# A helical minibinder for a bacterial PadR-family regulator

The site on this target mixes exposed aromatic rings with charges of both signs, spread over helices, strands and loops. A binder has to cover the rings while finding suitable partners for the polar groups between them. The target is a bacterial protein containing a PadR N-terminal domain, a fold found in transcription regulators.

Target sequence: MSTSRPSPLALAVLATLTETPMHPYGMLQQLKARGYDEVVNVRQRTSLYQTIDRLLRDGMIAVHDTERDGAFPERTLYALTEAGHTAGQAWLHALLAEPAREFPAFGAGLAFLPLLDAEDARHQLELRIARLDAERARLETLRATAQADQVSRLFLLQNEHALVLLNAELEWARSVVEHIKIGALRWVDG

Starting binder sequence: DKEFTEEQEELLEKAFDRVQRRLYRIFIENGGGNEEELEEYLDIYFMQIYHAFKENDPDFEDLLEF

In silico complex, binder last:
Amino acid sequence: MSTSRPSPLALAVLATLTETPMHPYGMLQQLKARGYDEVVNVRQRTSLYQTIDRLLRDGMIAVHDTERDGAFPERTLYALTEAGHTAGQAWLHALLAEPAREFPAFGAGLAFLPLLDAEDARHQLELRIARLDAERARLETLRATAQADQVSRLFLLQNEHALVLLNAELEWARSVVEHIKIGALRWVDG
Amino acid sequence: DKEFTEEQEELLEKAFDRVQRRLYRIFIENGGGNEEELEEYLDIYFMQIYHAFKENDPDFEDLLEF
């Protein structure tokens, strides 16, 4: 891999292998058990196996063993290579220090908002607000559960960050809805 | 770096689901065993299915039938 940006999923795979060699299904289960599926897209198993293939091809991980474990057929264990360890550190540095240019679909929706009349736009934004409120409640519950389990703030920074962003979007969206209602946001008359 | 089309990804995910459901059913029918045993079979079959699909292995459909 000579030029691509670090993949959060690739970094997540390297991270699971930092402690011990692991099978692909075990990697997935560990990511989910630690809540990392909140910030790394692991919904498609295909993406996991494609990522493992790329890391193997690039020498970032290697086949550690094809072990017989108990009575079951052999499974492939993967382990982090020295190159993978070095790359993982570099990728983490880049992910933290270098803001990526992102194009969330909602931004495109906002750019084309004038295609709707004002009442329709207000209605759609109100639907979004209700859904964002539900998502905020879900994330607050996750944080409360983790805090009850004595998980330190350090391991919840990704949740904290998501809540800050959700609160900011809710505040902004509610203000836009209000400005449409009172006429402070002038609409296009066609 | 997109190796599969969206249609190919959908097909592969459906194959994963199909095999998982069959393994779960077989596992339950044989007394339920332990979860560790089911995980072992899932690892084996998912890896085989992925590689067979990627390589256009003519035996791909056979992996889905057991």

All structures and changes in binding described here are computer predictions, not measurements.

The binder's first helix lies against target R45 and T46, and its second runs past target Y25, Y49 and the segment from D69 to R75. Every mutation is in the binder, and each design is built on and compared with the running best, initially the starting sequence.

## F4H, F16W, D17Q and Y50F

Together, these mutations are expected to reduce affinity. They alter binder F4, which rests on target T46 and Q50, and binder F16, which covers target R45 and Y49. They also remove the charge that binder D17 pairs with target R45 and the hydroxyl that binder Y50 offers target D53. No reliable pose emerges, so the individual effects remain unresolved.

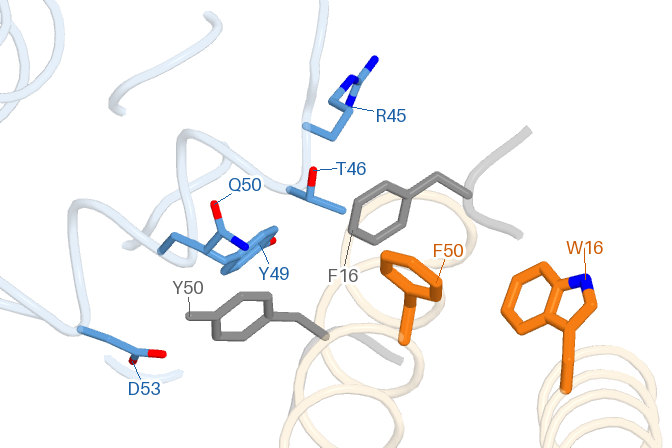
Y50F and F16W near target R45, Y49 and D53, with old side chains gray, new ones orange and target residues blue. Dashes in these pictures mark polar contacts in a single prediction; a bond that most other predictions lack is treated as absent in the text.

## F4Y, E40K, D43E and K54M

This design comes out behind in the prediction. It adds a hydroxyl at binder position 4, reverses the charge beside target D69 and R75, lengthens the acid that hydrogen-bonds to the target Y25 backbone, and removes the lysine paired with target D53. Its placement is too uncertain to single out a cause.

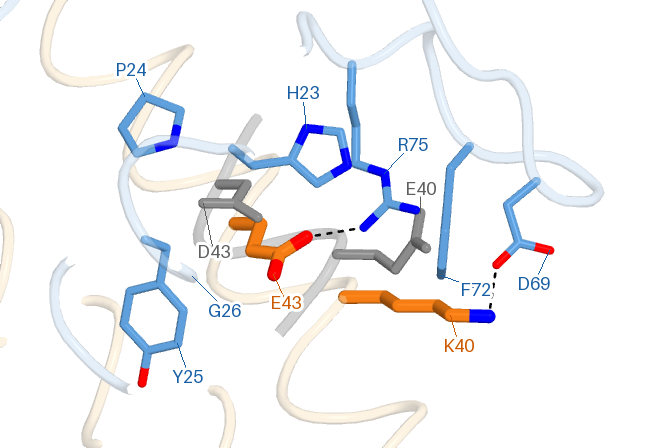
D43E and E40K with target H23, Y25, D69 and R75.

## E40K

With E40K alone, predicted binding is much stronger. Binder E40, in the second helix, forms a salt bridge with target R75 but sits close to the like charge of target D69. Lysine reverses this arrangement, pairing with D69 and lying near R75, while still packing against target F72 and R75.

The loop aspartate appears to be the more valuable partner, perhaps because binder D43 already places an acid near target R75. E40K enters the running best, and the previous loss evidently depends on the accompanying mutations.

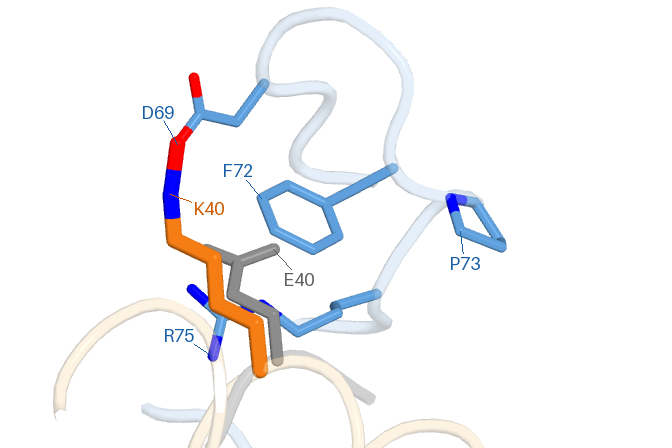
E40K among target D69, F72, P73 and R75.

## F4L

The modelled interface deteriorates with F4L. Binder F4, in the N-terminal loop, lies against target T46 and Q50, whereas leucine only grazes them. The smaller side chain probably covers this patch too poorly, and a new hydrogen bond from the binder E13 backbone to target R45 does not compensate.

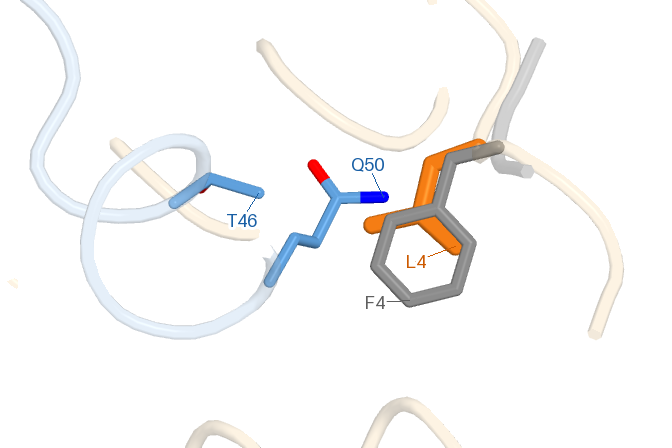
F4L beside target T46 and Q50.

## L12I, F16K, K40M and Y50E

This combination is expected to reduce affinity sharply. It reshapes the binder leucine on target T46 and removes the charge paired with target D69. It also replaces two binder rings with charges, putting lysine near target R45 and glutamate near target D53. Repulsion and lost packing are plausible causes, but there is no dependable pose to confirm either.

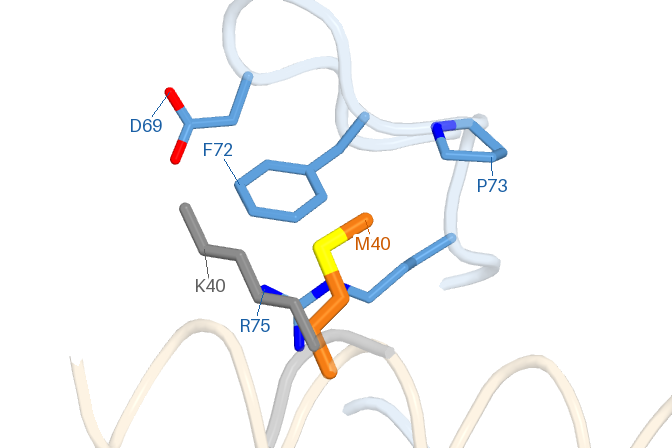
K40M, laid onto the earlier design's pose, near target D69, F72 and R75.

## E9K

Predicted binding is essentially unchanged by E9K. At this first-helix position, glutamate and lysine both merely brush target Q44, T46 and Q50, although binder E13 gains packing against target R45. Charge seems to matter little at so peripheral a position, and E9 stays.

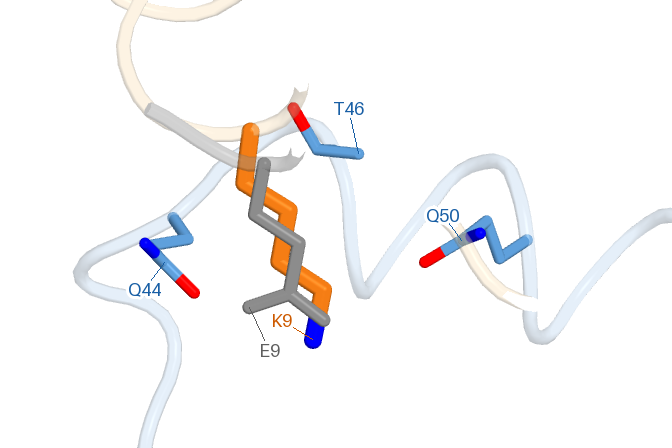
E9K with target Q44, T46 and Q50.

## I44M

On its own, I44M comes out behind in the prediction. Binder I44 packs against target P73 and R75, while methionine here keeps only P73. Binder D43 gains a salt bridge with target R75, but this apparently does not offset the lost packing.

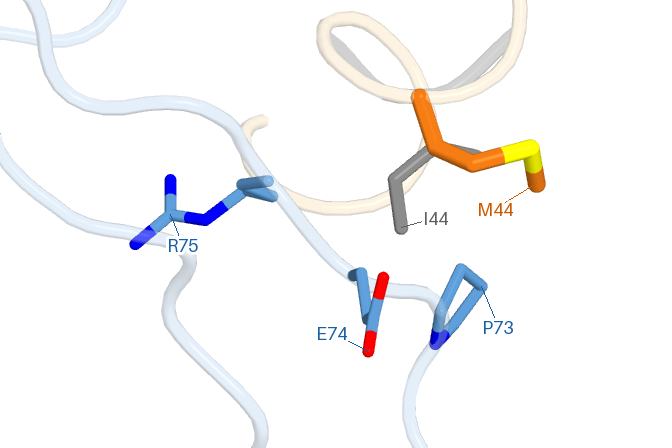
I44M next to target P73, E74 and R75.

## E9Y, E39R, K40R and F46H

The modelled interface deteriorates markedly in this design. It puts a ring at peripheral binder position 9, and arginines beside target Y25 and D69. It also places a more polar histidine where binder F46 touches target Y25, R45 and Y49. Without a trustworthy pose, the result cannot show whether arginine alone could replace binder K40.

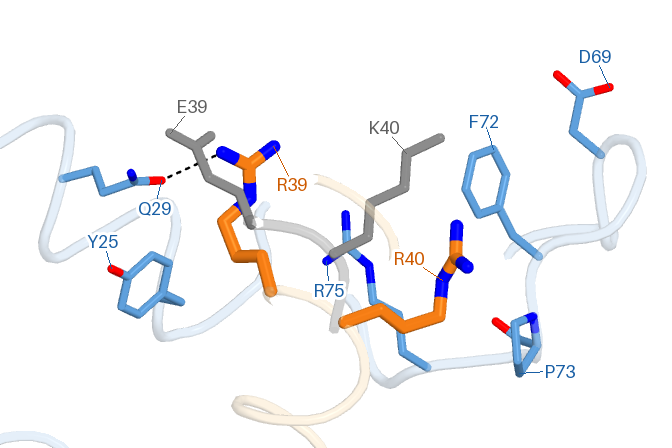
K40R and E39R with target Y25, Q29, D69 and R75.

## E13R, Q20R, E37L and F46I

Predicted binding is far weaker with these mutations. Binder E13 forms a salt bridge with target R45 and hydrogen-bonds to the R45 and T46 backbone, while binder Q20 also hydrogen-bonds to R45. Arginines at both positions would crowd positive charge around it. That explanation is tentative, since the pose is unresolved and the binder side chains on target F72 and Y49 change too.

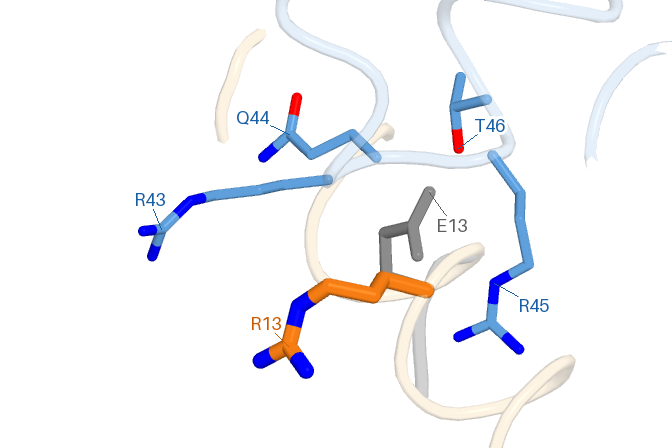
E13R, laid onto the earlier design's pose, beside target R43, Q44, R45 and T46.

## E39H, L42F, I44M and M47E

These second-helix mutations are expected to enhance affinity. Binder H39 keeps the contact with target Y25 and adds Q29, and binder F42 sets a ring against Y25 in place of leucine. Binder M44 now spans target E67, P73, E74 and R75.

At binder position 47, methionine's packing on target P24, Y49 and Y78 gives way to a glutamate that touches R75 and hydrogen-bonds to T76, including its backbone. Elsewhere, binder D43 pairs with target R75 and binder Q48 meets target P73, although binder E37 comes near the like charge of target D69.

All four mutations join the running best, with none individually credited. The contrast with I44M alone suggests that methionine's fit depends on its neighbours.

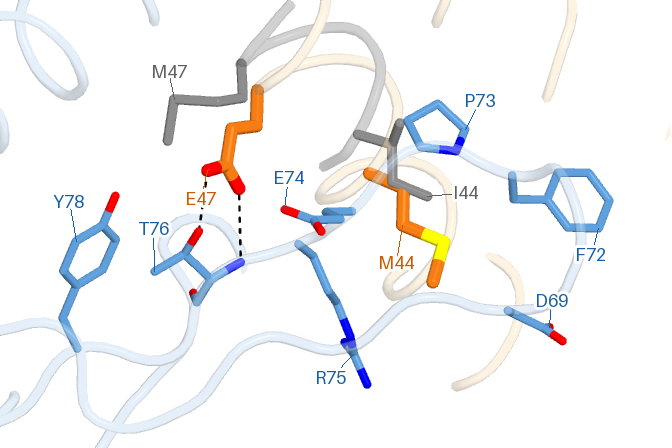
I44M and M47E with target P73, E74, R75, T76 and Y78.

## E47N

E47N comes out about level in the prediction. Asparagine loses the glutamate's hydrogen bonds to target T76 and its packing on R75, making only glancing contact with target Y49, E74 and T76. Those interactions therefore seem to bring little net benefit, possibly because burying a carboxylate has its own cost. E47 is retained.

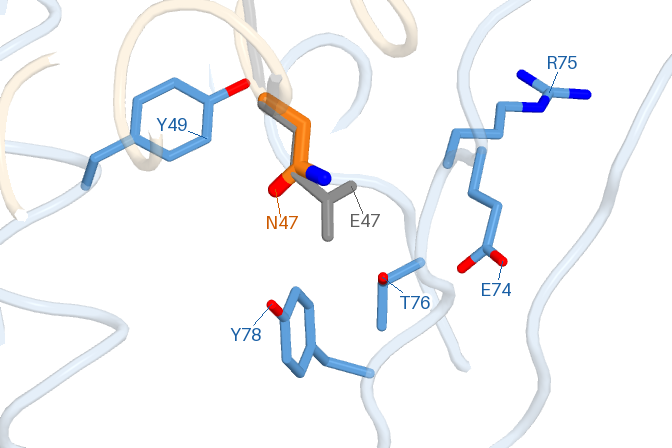
E47N near target Y49, R75 and T76.

## D43Y

D43Y is expected to reduce affinity. Binder D43 fits against target H23, Y25 and R75, hydrogen-bonding to the Y25 backbone and pairing with R75. Tyrosine instead packs on target Y25, L28 and R45, with a backbone hydrogen bond to target Y49.

Binder K40 also loses its salt bridge with target D69, and binder F16 leaves target Y49. Despite some new packing elsewhere, the bulky ring seems to unsettle a network that the short acid supports.

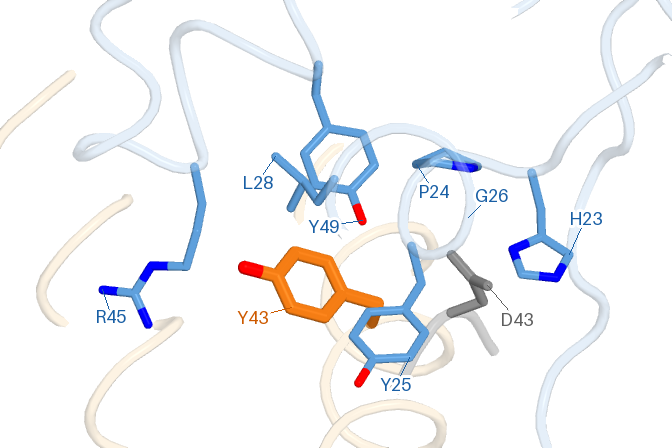
D43Y among target H23, Y25, L28, R45 and Y49.

## D17Q

Predicted binding is weaker with D17Q. Binder D17, in the first helix, forms a salt bridge with target R45, whereas glutamine finds no lasting partner. The binder also loses the salt bridges from E13 to target R45 and from D1 to target R57, along with F4's packing on target T46. The aspartate probably helps hold this whole end of the binder in place.

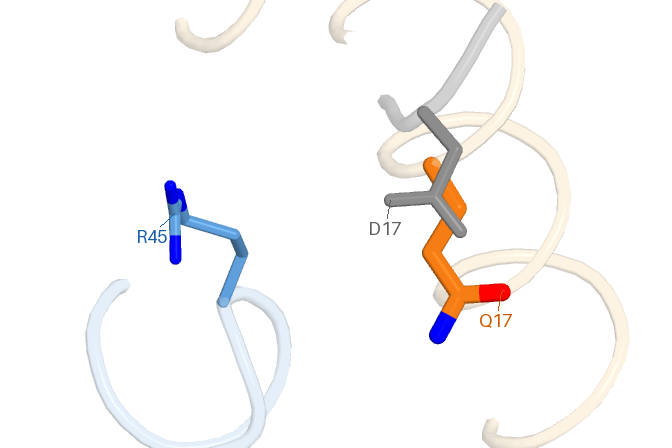
D17Q and target R45.

## F46L

The modelled interface improves with F46L. Binder F46 touches target Y25, R45 and Y49, while leucine touches only Y49, and the binder E13 backbone gains a hydrogen bond to target R45. The contacts alone do not explain the gain, though leucine may give the first helix room to settle.

Smaller size need not be sufficient, since histidine and isoleucine here appear only in combinations with much weaker predicted binding. F46L is carried forward.

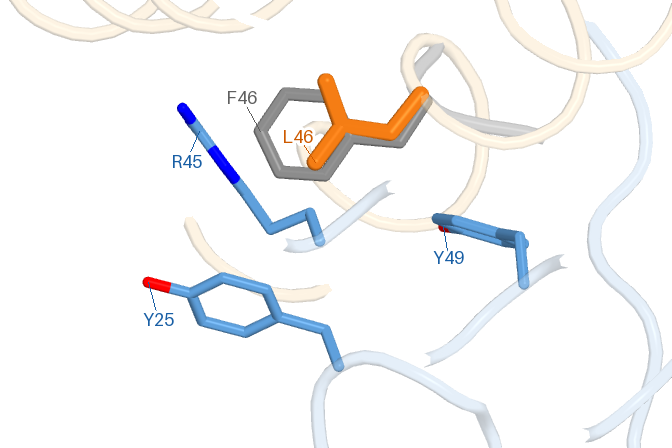
F46L with target Y25, R45 and Y49.

## M44W

M44W comes out behind in the prediction. Tryptophan keeps methionine's packing on target P73 and E74 but loses R75. Binder Y41 also loses its hydrogen bond to target D69, and binder Y45 leaves target F72. Binder E47 gains contacts with target Y49 and Y78, yet the rigid ring probably fits too poorly along the loop for these to compensate.

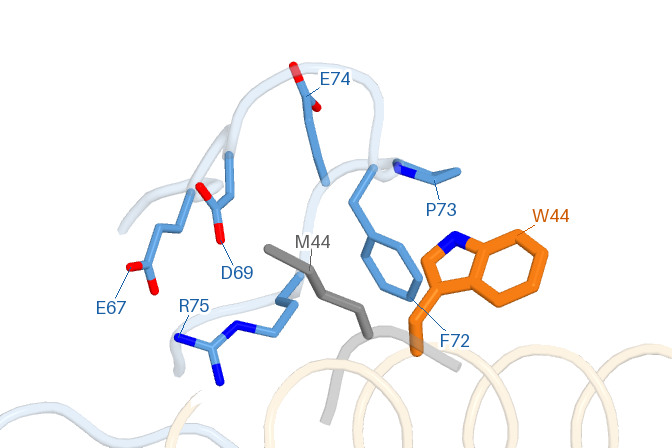
M44W with target D69, F72, P73, E74 and R75.

## What the predictions favor

The best design carries E39H, E40K, L42F, I44M, F46L and M47E. Its interface is modelled with confidence, and its predicted binding is much stronger than that of the starting binder.

Best binder sequence: DKEFTEEQEELLEKAFDRVQRRLYRIFIENGGGNEEELHKYFDMYLEQIYHAFKENDPDFEDLLEF

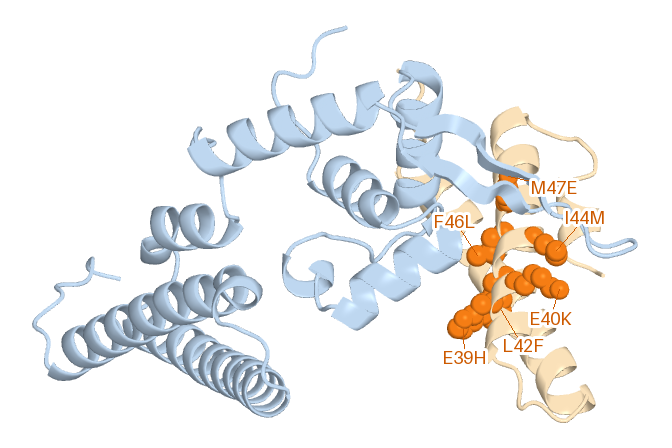
The final complex, with the target pale blue, the binder pale orange and side chains that differ from the start shown as orange spheres.

The predictions favor matching each target charge locally: lysine at binder position 40 for target D69, aspartate at 17 for target R45, and aspartate at 43 for target R75 and the Y25 backbone. Binder E13, Q20 and K54 add polar links, although none is tested alone.

For packing, the predictions favor phenylalanine at binder position 4 and leucine at 46. Position 44 fares best with a nonpolar side chain that stays against both target P73 and R75. Binder F16 and Y50 cover target Y49, and H39 and F42 cover target Y25, but their separate contributions are unknown. Positions 9 and 47 tolerate the single polar replacements tried.

The changes to avoid, according to the predictions, are an acid at binder position 40, loss of the charge at 17, a smaller side chain at 4, and bulky rings at 43 or 44.